# Mutations in a minibinder against a PadR family protein

The target was the transcription regulator PadR N-terminal domain-containing protein.

Target sequence: MPSQTNPDDRVTLLQGTLDLLILKTLVLGACHGQGIARSILRQSEEAFFVDHGSLYLALQRLEDKKWISAKWGVSENNRKARFYSLTAKGRQQLAEKTNEWQRLTRAMGLILNGGPGTEEV

Starting binder sequence: SDDDDEDRDGFIPRLFYQWALILARRYRRYHGDSPRARRVQALFRELIALARRAGNDDRAFARAALARIREAARAQ

Backbone model:
Amino acid sequence: MPSQTNPDDRVTLLQGTLDLLILKTLVLGACHGQGIARSILRQSEEAFFVDHGSLYLALQRLEDKKWISAKWGVSENNRKARFYSLTAKGRQQLAEKTNEWQRLTRAMGLILNGGPGTEEV
Amino acid sequence: SDDDDEDRDGFIPRLFYQWALILARRYRRYHGDSPRARRVQALFRELIALARRAGNDDRAFARAALARIREAARAQ
Repeated sequence: MPSQTNPDDRVTLLQGTLDLLILKTLVLGACHGQGIARSILRQSEEAFFVDHGSLYLALQRLEDKKWISAKWGVSENNRKARFYSLTAKGRQQLAEKTNEWQRLTRAMGLILNGGPGTEEV
Repeated sequence: SDDDDEDRDGFIPRLFYQWALILARRYRRYHGDSPRARRVQALFRELIALARRAGNDDRAFARAALARIREAARAQ
């Protein structure tokens, strides 16, 4: 039996998941990279481990797409940090992706919850 | 050029791919190997293949996946 990867009790964040979580975090306001990582870990109740290298690659990718913007600022520790904000394009993309995701997961719920219990309130 | 096309710069197929892998493993653990469980596992495999083929095309993937999921739900 081929074993492609060992099972892992923790969930490793993937590119698409990380992109969505970053965008959701920034809805509440501008934030620097360490703050984003802490927010993701806190809000997921530690279910999502965020590798800092992967985080900054995702931030660069989202900035390249113009979904987020960045500028230098002063953190709560009086140190220089890049602060990220959603752009109008980023807000539109988040709304569209959230809607598509919700439709997919709702449809899968019909399969996973089983049976002829469709149309329940 | 479609370099500015937001539909070609998406991530939903990759997000679904990873979510489906985790969910299929969890479903197998909790529901075993009944005929219904085997049909659900087959659906997961099919959807994972669709996600791999879709690349960065969120809308094409969502359309194809939703159609297949809803078809499978009706065939329960």

Every structure and every effect on binding below was computed by a predictive model, not measured.

## Aspartate 58 to histidine and alanine 73 to tyrosine

Benchmarked against the starting binder, which served as the first template, the His58/Tyr73 variant ranked far lower for predicted binding. In binder helix 4, Asp58 had formed a salt bridge with target Lys97, and Ala73 had grazed target Ile111. The variant could not be placed reliably, so neither the lost charge nor the added bulk could be singled out.

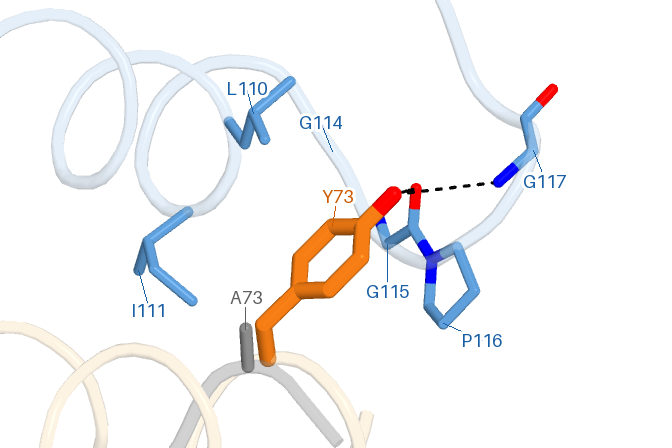
Alanine 73 to tyrosine near target Leu110 and Ile111, with the old side chain gray, the new one orange and target residues blue. The close-ups each come from a single predicted structure, whose polar contacts are dashed; the discussion ignores those that don't recur across predictions.

## Leucine 43 to tryptophan and alanine 65 to valine

With Trp43 and Val65, predicted affinity fell sharply. Binder Leu43 had rested against target Ile111, while Ala65 had just reached target Leu104. Either larger side chain may have crowded its neighbors, but there was no dependable model of the complex to show it.

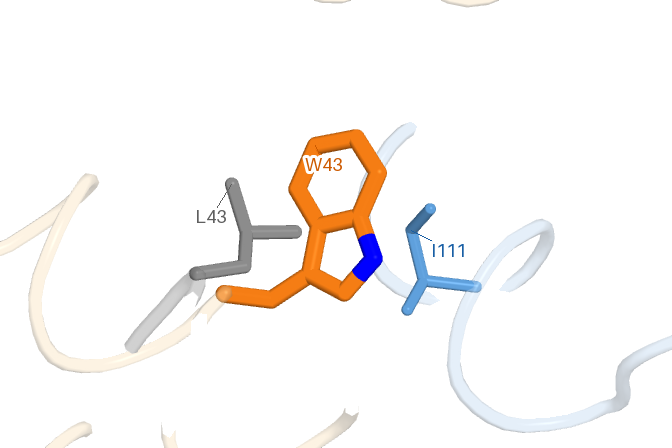
Leucine 43 to tryptophan, overlaid on the template's pose beside target Ile111.

## Arginine 14 to aspartate

Against the target, the Asp14 variant was predicted to perform far better than the template. Arg14, in binder helix 2, had made no lasting contact. The aspartate lay against target Leu14 and Gly16 and hydrogen-bonded to the Gly16 backbone, while the binder backbone at positions 14 and 15 bonded to target Thr17.

A short carboxylate suits the exposed backbone amides near the start of a helix, which probably explained the gain at this target site. The variant became the template.

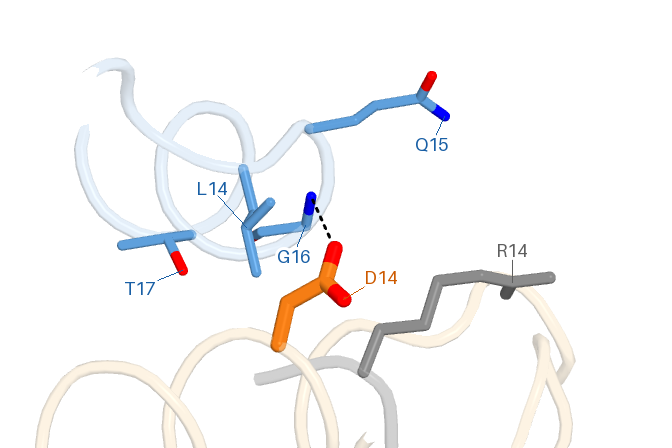
Arginine 14 to aspartate beside target Leu14, Gly16 and Thr17.

## Glutamine 18 to leucine and tyrosine 30 to arginine

Compared with the template, the Leu18/Arg30 variant ranked far lower for predicted binding. Binder Gln18 had hydrogen-bonded to target Thr17 and to the backbone of target Thr12 and Leu14. Leucine, lacking a polar tip, only brushed target Leu13. Binder Arg30 also gave up the tyrosine's contact with target Val121, so either mutation could have contributed.

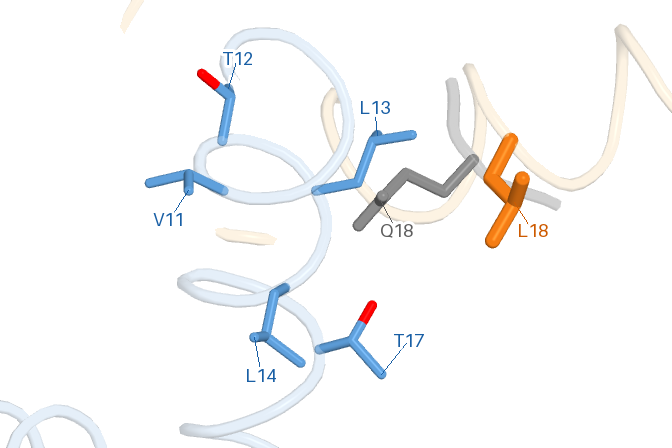
Glutamine 18 to leucine beside target Thr12, Leu13, Leu14 and Thr17.

## Tryptophan 19 to phenylalanine and alanine 73 to phenylalanine

With Phe19 and Phe73, computed affinity dropped steeply. Binder Trp19 had spanned target Trp101, Thr105 and Met108, whereas Ala73 had hardly met the target. A smaller ring at 19 might have covered that patch poorly, but the variant's placement was too uncertain to separate the mutations.

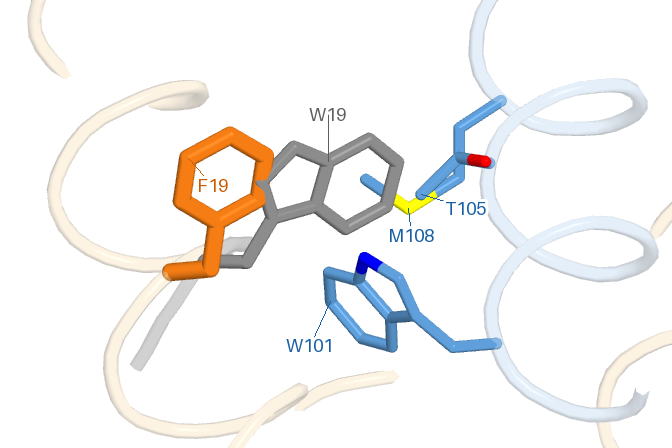
Tryptophan 19 to phenylalanine beside target Trp101, Thr105 and Met108.

## Glutamine 18 to leucine and phenylalanine 44 to glutamate

The Leu18/Glu44 variant was predicted to perform far worse than the template. Phe44, in binder helix 3, had nestled against target Met108 and Leu112, a nonpolar surface ill suited to a charge. The hydrogen-bonding amide of binder Gln18 was also removed. No trustworthy arrangement emerged, leaving both explanations as inferences.

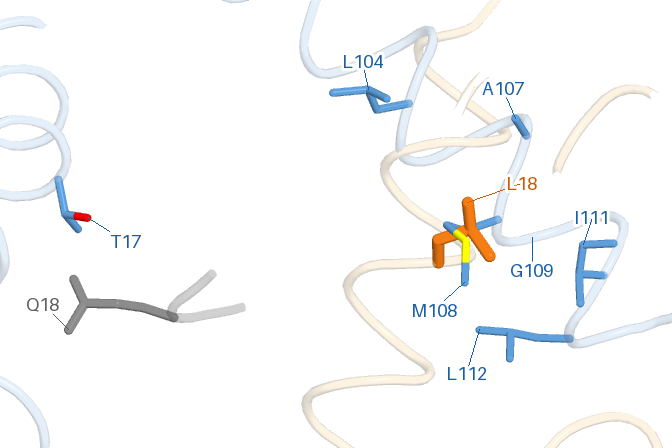
Glutamine 18 to leucine, overlaid on the template's pose, with target Thr17, Met108 and Leu112 among the residues drawn.

## Alanine 73 to leucine

With Leu73 alone, predicted affinity held about steady. The longer side chain reached target Leu110 and Ile111, but binder Ile12 lost contact with target Glu100, and binder Leu23 with target Leu112. These changes may have offset one another, and the template was retained.

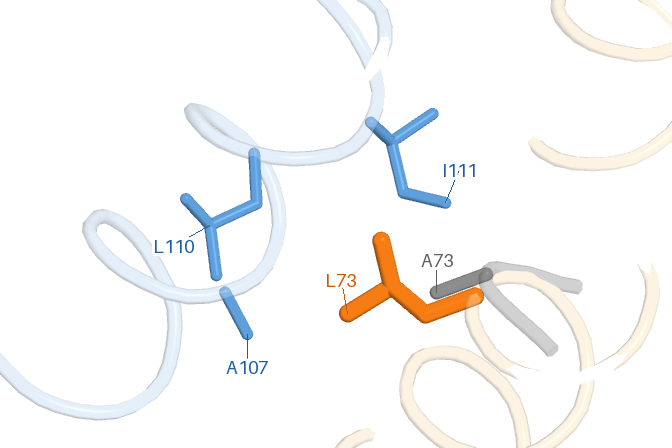
Alanine 73 to leucine beside target Ala107, Leu110 and Ile111.

## Aspartate 58 to serine and alanine 62 to threonine

Benchmarked against the template, the Ser58/Thr62 variant ranked higher for predicted binding. Binder Asp58 had paired with target Lys97 but also sat near the like charge of target Glu100. Serine removed both interactions, and binder Asp9 switched its salt bridge from target Lys65 to Lys97. Where binder Ala62 had only skimmed target Leu104, threonine packed against it and hydrogen-bonded to target Glu100.

Reduced repulsion, the new contacts or both could have helped. The two mutations were carried forward.

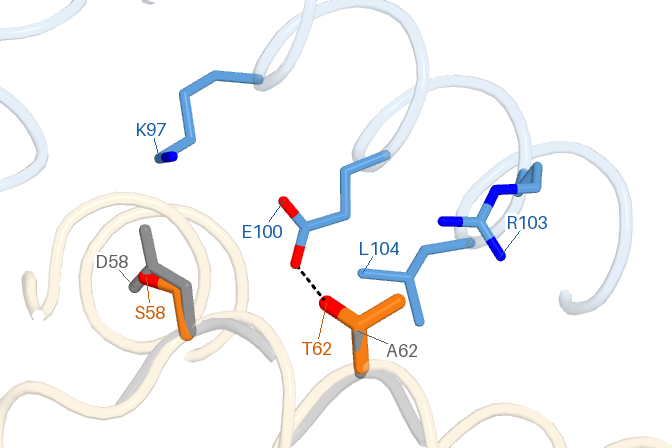
Aspartate 58 to serine and alanine 62 to threonine beside target Lys97, Glu100 and Leu104.

## Phenylalanine 11 to isoleucine and alanine 73 to leucine

Against the target, the Ile11/Leu73 variant was predicted to outperform the template. Binder Ile11 met the same target residues as phenylalanine had: Gly16, Asp19, Leu20, Trp67 and Lys97. Binder Leu73 again covered target Leu110 and Ile111. Among other shifts, binder Asp7 gained a salt bridge to target Lys89 and the backbone of binder Arg8 bonded to target Lys65, while binder Asp14 lost its backbone bond to target Thr17.

The earlier neutral result for Leu73 hinted that isoleucine fitted better, although the template had changed in between. Both mutations entered the template.

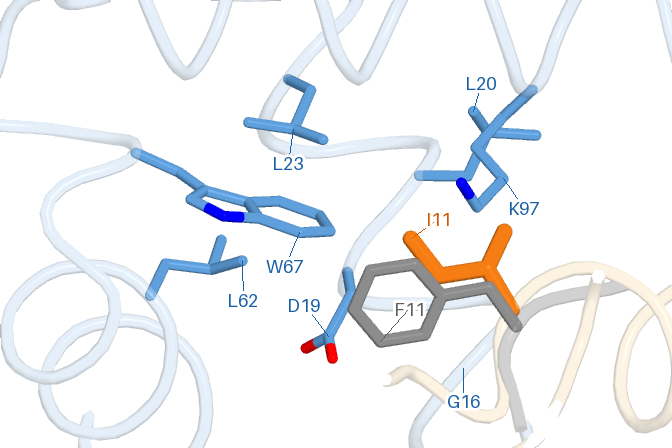
Phenylalanine 11 to isoleucine among target Gly16, Asp19, Leu20, Trp67 and Lys97.

## Aspartate 9 to tryptophan and leucine 23 to aspartate

With Trp9 and Asp23, modelled affinity went far down. In the binder loop, Trp9 lay against target Arg61, Lys65 and Trp67 but could not keep the salt bridge to target Lys97. Binder Asp23 lost the leucine's nonpolar contact with target Leu112. Either loss might have outweighed the new packing.

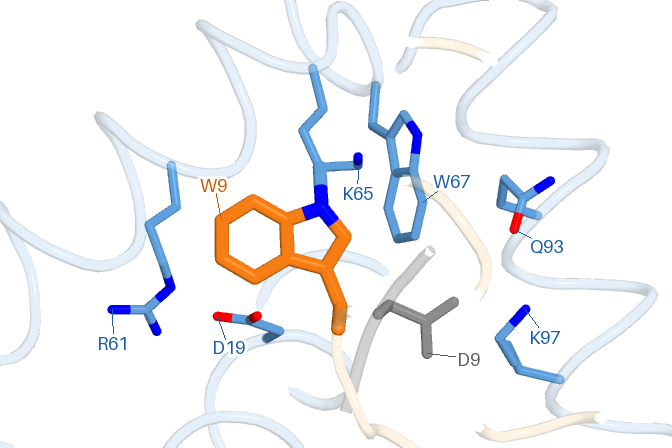
Aspartate 9 to tryptophan beside target Arg61, Lys65, Trp67 and Lys97.

## Isoleucine 12 to phenylalanine and glutamine 18 to threonine

Set against the template, the Phe12/Thr18 variant ranked far lower for predicted binding. Binder Ile12 had fitted against target Lys97, Glu100 and Trp101, whereas phenylalanine scarcely reached Lys97, suggesting a poor match in shape. Binder Thr18 lost the glutamine's hydrogen bonds, and binder residues 7 to 9 also shed contacts.

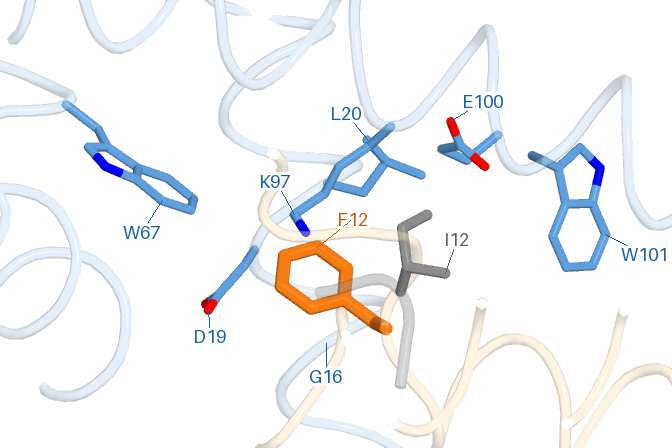
Isoleucine 12 to phenylalanine beside target Lys97, Glu100 and Trp101.

## Glutamine 18 to leucine and serine 58 to proline

The Leu18/Pro58 variant performed far worse than the template in the predictions. Binder Leu18 traded the glutamine's hydrogen bonds for contact with target Val11. Binder Pro58 lost the serine's contact with target Lys97, and its rigid ring may have disturbed helix 4.

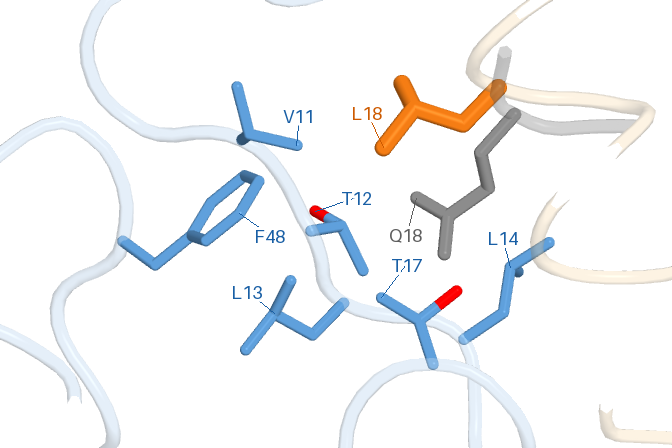
Glutamine 18 to leucine near target Val11, Leu13 and Thr17.

## Glutamine 18 to asparagine and serine 58 to leucine

With Asn18 and Leu58, expected affinity fell greatly. Binder Asn18 kept the glutamine's hydrogen-bond partners, so those bonds did not explain the drop. Binder Leu58 made only glancing contact with target Lys97, and binder Asp9 no longer packed against target Trp67 or Lys97. A bulky residue at 58 was a possible but unproven cause.

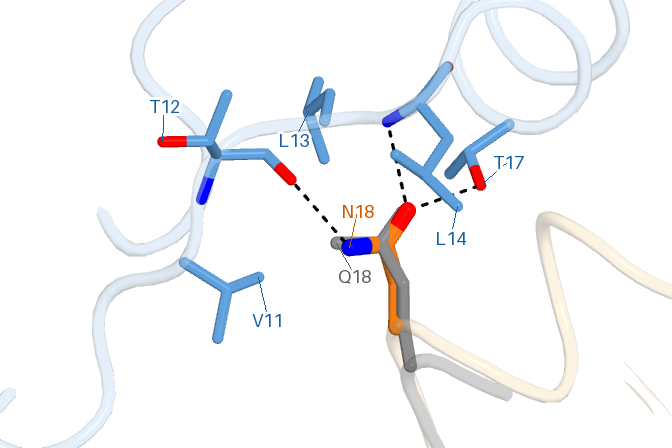
Glutamine 18 to asparagine beside target Thr12, Leu14 and Thr17.

## Arginine 59 to histidine and arginine 70 to glutamate

Benchmarked against the template, the His59/Glu70 variant ranked about equally for predicted binding. Binder His59 gave up a salt bridge to target Glu96, while Glu70 removed a like charge near target Arg103 without pairing with it. The effects were perhaps small or compensating, and neither mutation was kept.

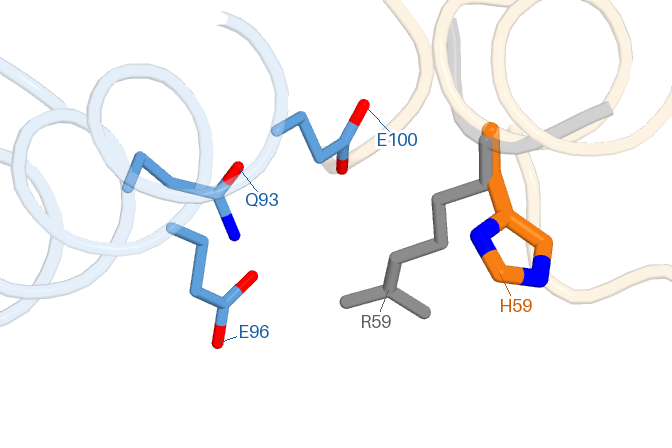
Arginine 59 to histidine beside target Gln93, Glu96 and Glu100.

## Glutamine 18 to threonine and arginine 59 to lysine

The Thr18/Lys59 variant was predicted to perform on par with the template, which stayed in place. Binder Thr18 touched target Val11 without the glutamine's hydrogen bonds, and Lys59 did not preserve the salt bridge to target Glu96. Those interactions thus appeared dispensable, making binder Phe12 the likelier cause of the Phe12/Thr18 decline.

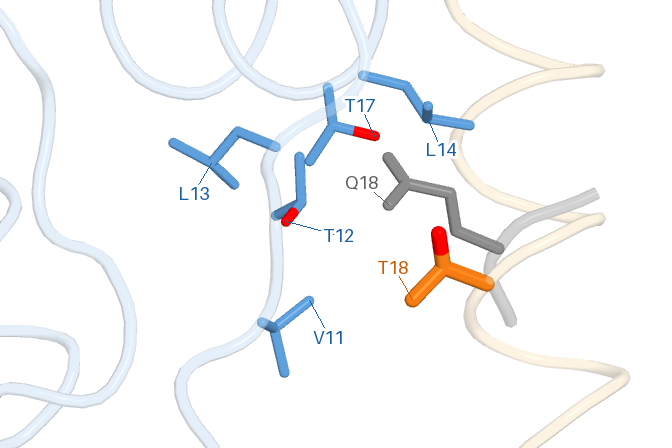
Glutamine 18 to threonine near target Val11, Leu13 and Thr17.

## Glutamine 18 to glutamate

With Glu18, computed affinity was essentially unchanged. The similarly shaped glutamate kept hydrogen bonds to target Thr17 and the Leu14 backbone, while losing contact with target Thr12 and Leu13. The site seemed to tolerate the charge, but the mutation was not adopted.

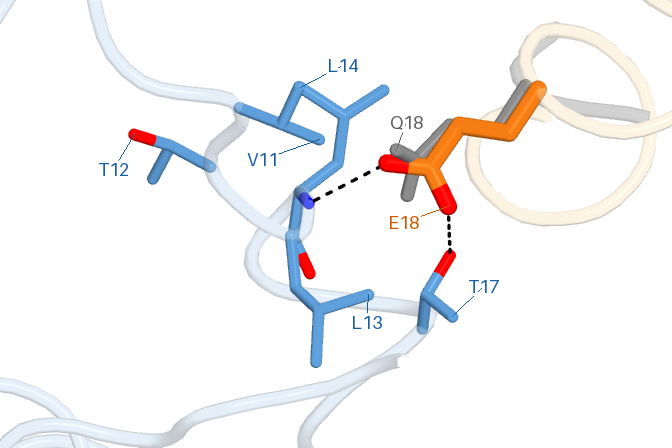
Glutamine 18 to glutamate beside target Thr12, Leu14 and Thr17.

## The resulting design and the target's preferences

The best design overall carried Ile11, Asp14, Ser58, Thr62 and Leu73, and ranked far above the starting binder for predicted binding.

Final binder sequence: SDDDDEDRDGIIPDLFYQWALILARRYRRYHGDSPRARRVQALFRELIALARRAGNDSRAFTRAALARIREALRAQ

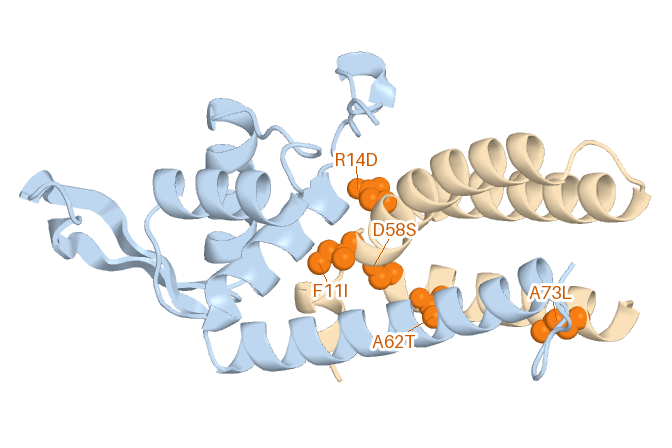
The final complex, with the target pale blue, the binder pale orange and side chains that differ from the start as orange spheres.

The predictions most clearly favored aspartate at binder position 14, facing the target backbone around Gly16. They also favored two pairs of binder residues: a small serine at 58 with a hydrogen-bonding threonine at 62 near target Glu100, and the aliphatic Ile11 with Leu73.

Nonpolar side chains carried much of the modelled interface. Binder Ile12, Leu15, Phe16 and Trp19 gathered around target Trp101, while binder Leu23, Leu43, Phe44, Leu66 and Ile69 lined the target helix from Leu104 to Leu112. Binder position 18 accepted polar glutamine, glutamate or threonine, and the arginines at 59 and 70 appeared replaceable.

The predictions disfavored variants with acidic residues at binder positions 23 or 44, large aromatics at 9, 12, 43 or 73, a smaller ring at 19, valine at 65, leucine or asparagine at 18, or histidine, proline or leucine at 58. Each of these came with a second mutation, so the warnings applied most securely to the pairs tested.